# Shaping an antibody Fv against Arabidopsis RAS1

The target is RESPONSE TO ABA AND SALT 1 (RAS1) from Arabidopsis thaliana: MPNTSSSQSFTIFVDGWLIRHRYFVEQLMCASSLDETNRISLEEQQSLVAQFLSHCLQYYQEKFASVSLAGDNVFTFFCPPWFNSYAKLILWVGDFKPSLVFKLTEVSVADLTRHQKDRISSLKSETRRKEREVMRDFALVQQSVADPPVMLAARRVGAVGMVDGEETDLEEAMEVLKAGMAAAMNNADQLRCSTVGKVVEILTPPQAIKVLRTIGQLHLRLRDRDQERA

The starting binder is an antibody Fv: VH: EVQLVQSGGGLVKPGGSLRLSCAASGFTFSSYSMNWVRQAPGKGLEWVSSISTRSSYIYYADSVKGRFTISRDNAKNSLYLQMNSLRAEDTAVYYCAREGIAVAGTDYYYGMDVWGQGTMVTVSS VL: DIQMTQSPSSVSASIGDRVTITCRASQGISTWLGWYQQKPGKAPKLLIYAASSLQSGVPSRFSGSGSGTYFTLTISSLQAEDFAVYFCQQGNSFPWTFGGGTKVDIK

Binder residues are marked HC (heavy chain) or LC (light chain), and unmarked residues belong to the target. Numbering is sequential along each chain, with no antibody scheme.

The site is a helical surface. In the starting design, CDR-H2 gathers hydrogen bonds around the acidic E26, while CDR-H3 reaches R20, Y23, F24, H55 and Q58. LC W32 lies against F13, G16, W17 and R20.

All structures and effects here are computed, not measured, and come from comparing how a structure prediction model rates each interface. Each mutant is built on the reference, the best design so far, and judged against it.

## The heavy-chain loops around E26, with CDR-L3

What happens with HC S33->V/HC T53->R/HC Y57->R/LC N92->T?

Result: The set is predicted to be severely damaging and is dropped. In the reference, HC T53 hydrogen-bonds to E26, HC Y57 rests on R22 and E26, and LC N92 bonds to the backbone of I12 and G16. The mutant cannot be placed reliably, so its contacts are unknown and no single replacement can be blamed.

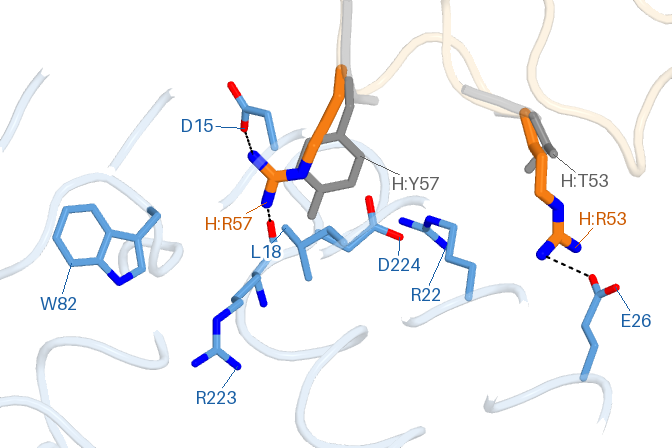
HC Y57->R/HC T53->R near target R22, E26 and W82, with the old binder laid onto the new pose, old side chains gray, new ones orange and target residues blue. The close-ups each come from a single predicted structure, whose polar contacts are dashed; the discussion ignores those that don't recur across predictions.

How does HC R54->S/HC D107->K/HC Y109->T fare?

Result: It ranks worse, so the starting design stays. Serine at HC 54 hydrogen-bonds to E26 but gives up the arginine's packing against E26 and C30. Neither CDR-H3 position holds a steady contact before or after, and HC Y59 loses its bond to R22. These losses may contribute.

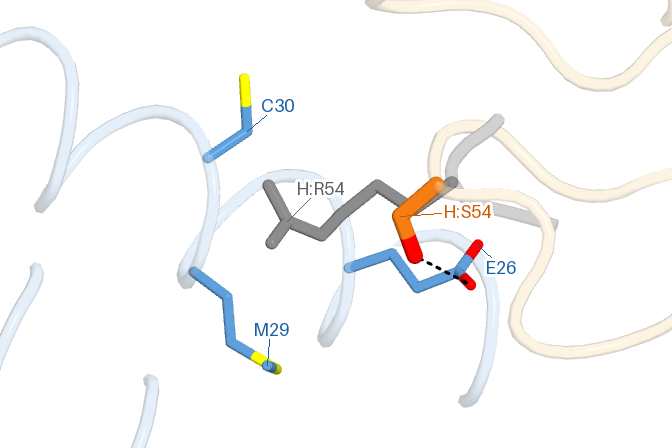
HC R54->S beside target E26, M29 and C30.

What about HC S50->Y/HC R54->S/HC D107->K/LC Q55->E/LC S93->R?

Result: This combination is predicted to be advantageous and becomes the reference. LC 93, which only grazed D15 and I19, now forms a salt bridge with D15. HC S54 bonds to E26 through backbone and side chain, HC K107 brushes Q58 and E62, and the other replacements make no lasting contact. The new charge pair is a plausible contributor, though it is not tested alone.

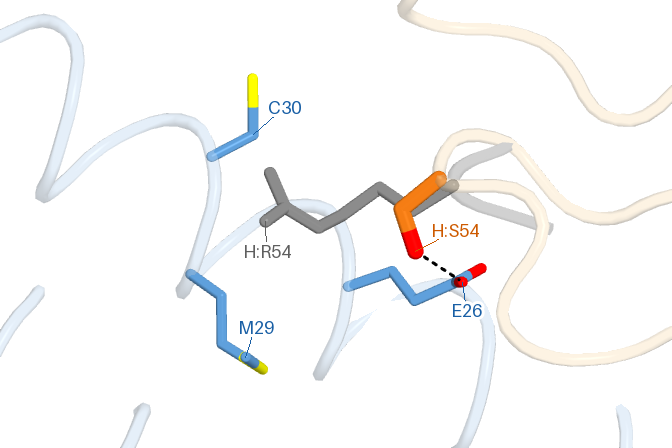
HC R54->S with target E26, M29 and C30.

## The surface around Y23 and F13

What does HC I101->N do?

Result: It is tolerated, ranking about the same, and is not kept. Asparagine lies against Y23 as isoleucine did, which suggests that this CDR-H3 contact does not require a hydrophobic side chain.

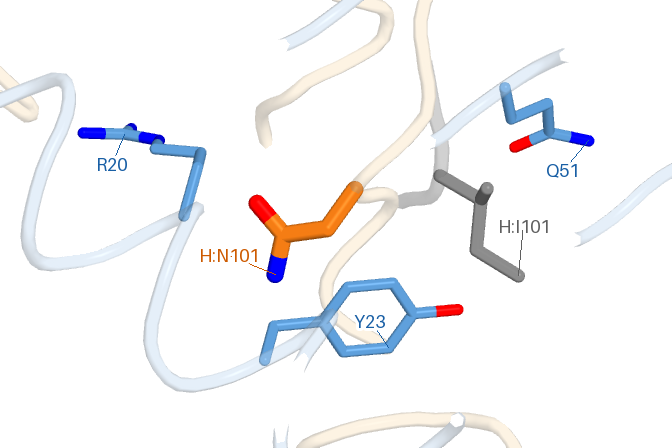
HC I101->N among target R20, Y23 and Q51.

How does CDR-L1 respond to LC G28->D/LC S30->R?

Result: The mutant ranks worse and is set aside. LC D28 settles against I12, while LC R30 keeps the F13 contact and adds hydrogen bonds to S9 and a salt bridge with E62. However, LC W32 loses its bond to the F13 backbone. The new polar contacts may not repay that loss and the cost of stripping water from charged groups.

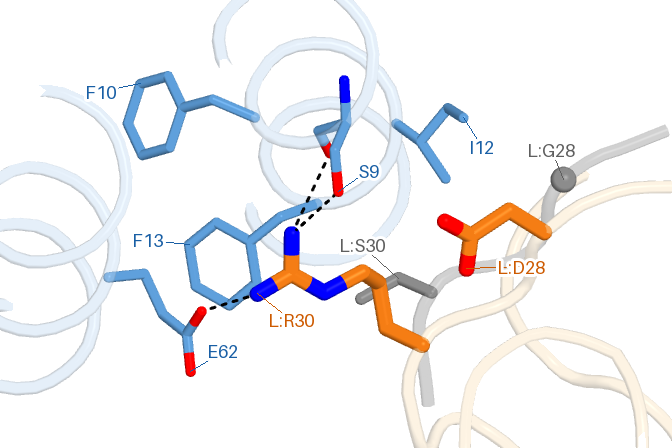
LC G28->D/LC S30->R near target S9, I12, F13 and E62.

What follows from HC T53->N?

Result: The replacement is predicted to be damaging, so threonine stays. Asparagine keeps the backbone bond to E26 but loses the side-chain bond and the packing on Y23. Threonine probably suits this spot because it offers a hydroxyl and a methyl group on one short branch.

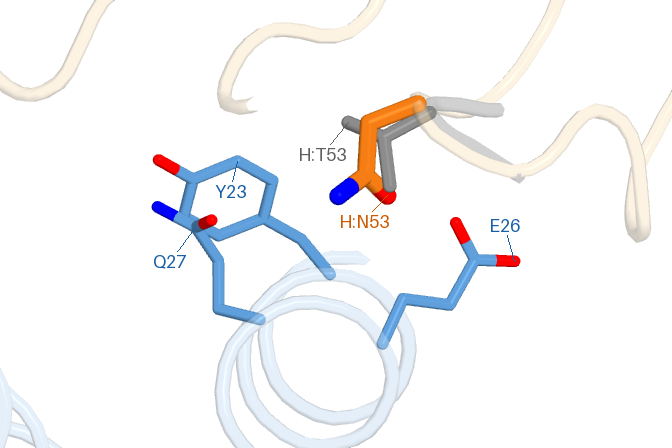
HC T53->N beside target Y23, E26 and Q27.

And HC S33->Y, in CDR-H1?

Result: It ranks far worse and is discarded. Serine hardly reached Y23, whereas tyrosine presses on Y23 and E26 and bonds to E26 and the backbone of R22 and Y23. Meanwhile HC T53, HC S54 and HC Y57 each lose a contact with Y23 or E26. The ring appears to win its contacts by crowding CDR-H2.

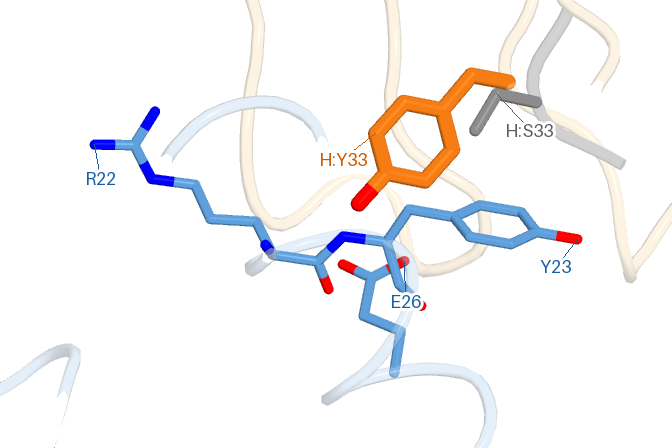
HC S33->Y against target R22, Y23 and E26.

## CDR-H3 and the neighbouring heavy-chain loops

What is the effect of HC Y109->T by itself?

Result: It ranks better and is carried forward. Tyrosine leaned on R20, and threonine has no steady target contact. Yet HC I101 now reaches R20, and HC V103 meets F24 and S54, so the smaller residue may let the loop settle differently. The same replacement was part of an earlier losing set, so context seems to matter.

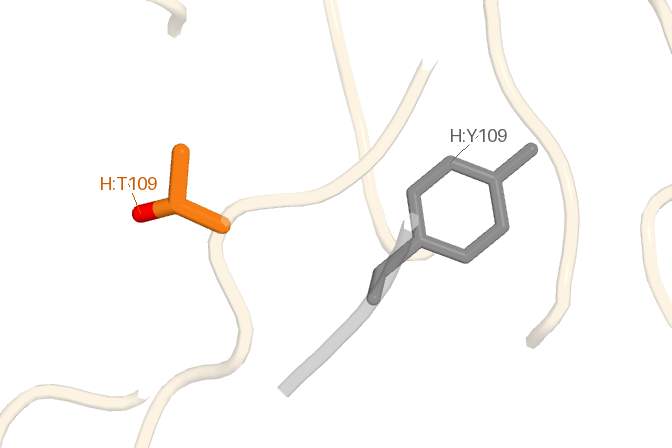
HC Y109->T, with the old binder laid onto the new pose and no target residue close enough to draw.

Where does HC S33->H/HC T109->Y land?

Result: The pair is predicted to be strongly damaging and is not adopted. Histidine packs against Y23 and the restored tyrosine bonds to Q58, but HC S31 and HC T53 lose contacts with Y23. Crowding at HC 33 again fits, although the reversal at HC 109 may share the blame.

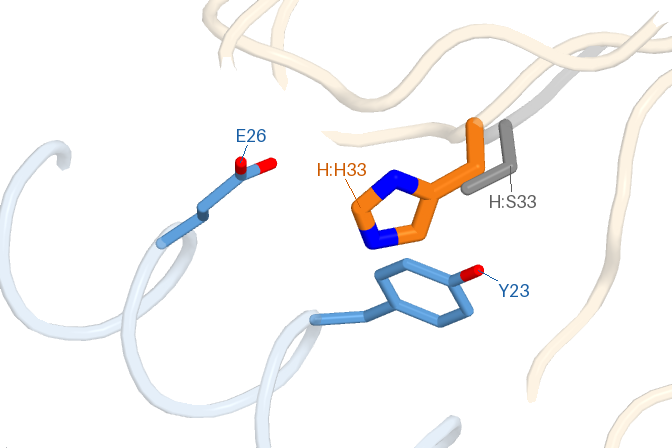
HC S33->H next to target Y23 and E26.

How does HC I101->L/HC T109->Y compare?

Result: It ranks about level, leaving the reference unchanged. Leucine retains Y23 and F24 but not R20, and tyrosine only skims Q58. The contacts do not explain why restoring tyrosine carries no clear cost here.

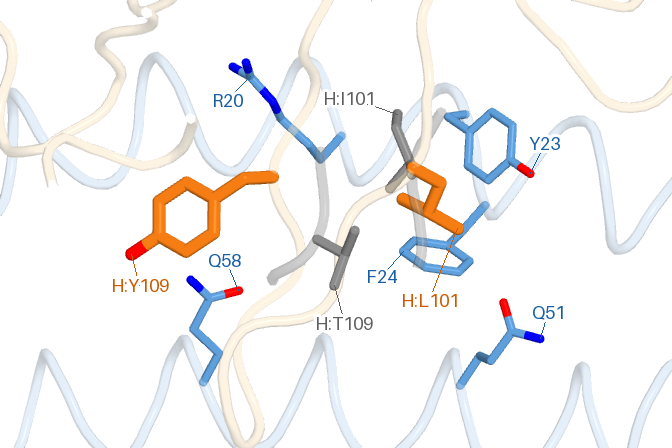
HC I101->L/HC T109->Y with target R20, Y23, F24 and Q58.

What comes of HC S31->R/HC K65->E/HC T109->Y?

Result: This mutant ranks worse and is dropped. HC R31 keeps the backbone bond to Y23 and adds contact with Q27, while framework position HC 65 stays off the target. HC Y109 scarcely meets R20, and HC I101 and HC V103 lose packing. The reversal may be responsible, but it is not isolated.

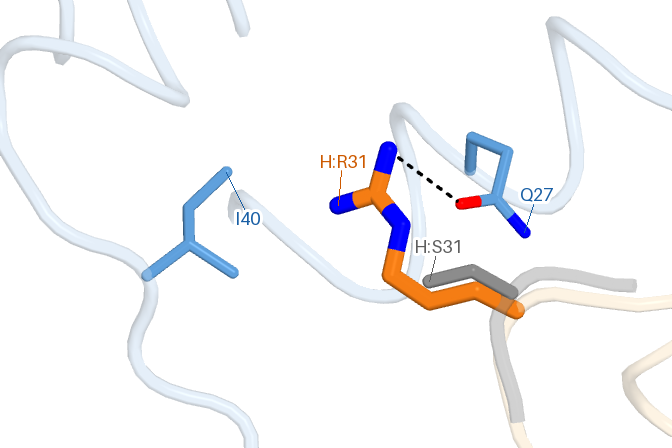
HC S31->R near target Q27 and I40.

What happens with HC S30->N/HC S31->R/HC Y50->S/HC S54->Y/HC K65->E?

Result: The set is predicted to be advantageous and becomes the reference. HC Y54 keeps the backbone bond to E26 and spreads its ring over E26, Q27 and C30. HC R31 leaves Y23 to lie along L48 and bond to Q51. HC 30 still only grazes Q27, and HC 50 and HC 65 make no steady contact. Broader coverage by the larger side chains may help, though none can be credited alone.

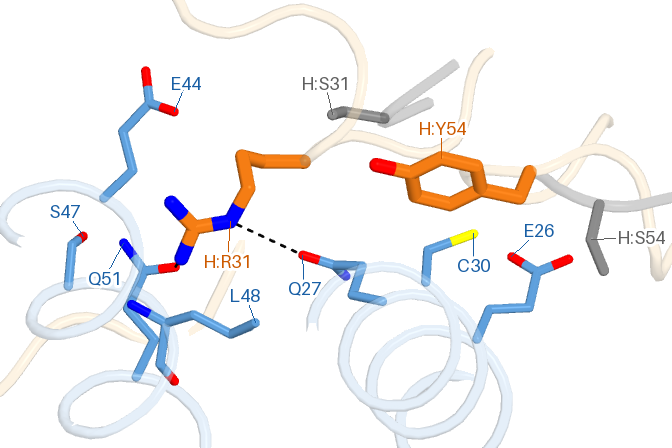
HC S31->R/HC S54->Y with target E26, Q27, C30, L48 and Q51.

## The flanks at I19 and C30

What does LC W96->D do?

Result: It is predicted to be tolerated, with no clear change in rank, and tryptophan stays. Its ring covered I19 and R20, whereas aspartate holds neither and forms no salt bridge with R20. That packing seems dispensable in this design.

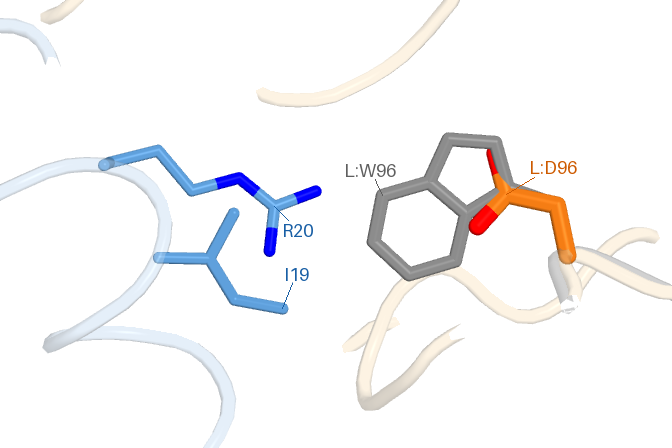
LC W96->D beside target I19 and R20.

How does HC S56->W/HC I101->Y fare?

Result: The ranking is essentially unchanged, and the reference stands. Tryptophan trades serine's side-chain bond to E26 for packing on M29 and C30. Tyrosine keeps the Q51 contact and adds a bond to E44. Losses elsewhere, including HC Y108 against Q58, may offset these gains.

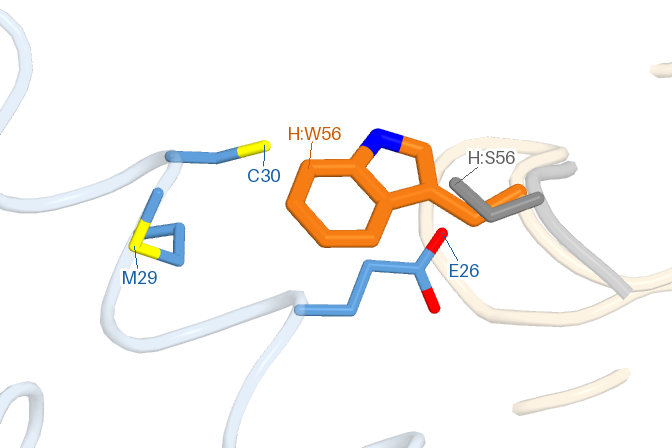
HC S56->W against target E26, M29 and C30.

## The whole interface

The best design ranks far better than the start. It carries HC S30->N/HC S31->R/HC R54->Y/HC K65->E/HC D107->K/HC Y109->T/LC Q55->E/LC S93->R.

Its sequence is: VH: EVQLVQSGGGLVKPGGSLRLSCAASGFTFNRYSMNWVRQAPGKGLEWVSSISTYSSYIYYADSVEGRFTISRDNAKNSLYLQMNSLRAEDTAVYYCAREGIAVAGTKYTYGMDVWGQGTMVTVSS VL: DIQMTQSPSSVSASIGDRVTITCRASQGISTWLGWYQQKPGKAPKLLIYAASSLESGVPSRFSGSGSGTYFTLTISSLQAEDFAVYFCQQGNRFPWTFGGGTKVDIK

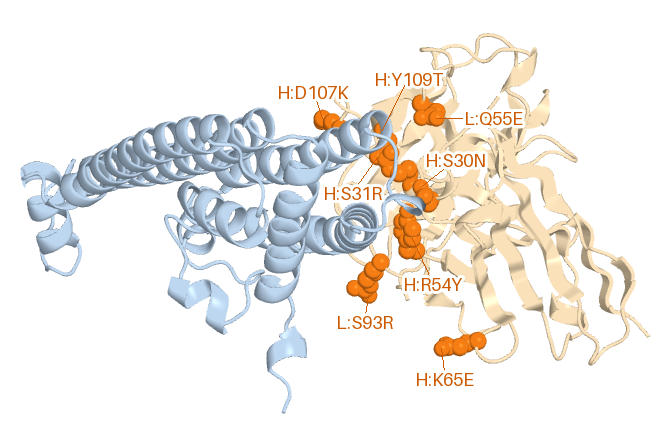
The final complex, with the target pale blue, the binder pale orange and side chains that differ from the start as orange spheres.

The predictions favor a binder that surrounds E26 with backbone groups and small hydroxyl side chains, as HC S52, HC T53 and HC S56 do, flanked by aromatic HC Y54 and HC Y57. R20 is held by a salt bridge from HC E99, the backbone of LC G91, and the rings of HC Y110 and LC W32, the latter also covering F13 and W17.

They also favor threonine over tyrosine at HC 109, depending on context. Arginines at HC 31 and LC 93 arrive only in winning groups, and the D15 salt bridge is absent from the final interface, so their value is less certain. HC 101 accepts varied side chains, and LC 96 tolerates losing its ring.

The predictions argue against bulk at HC 33, asparagine at HC 53, and the charged pair tried at LC 28 and LC 30. Avoid adding contacts at the expense of those already holding Y23, E26 and F13.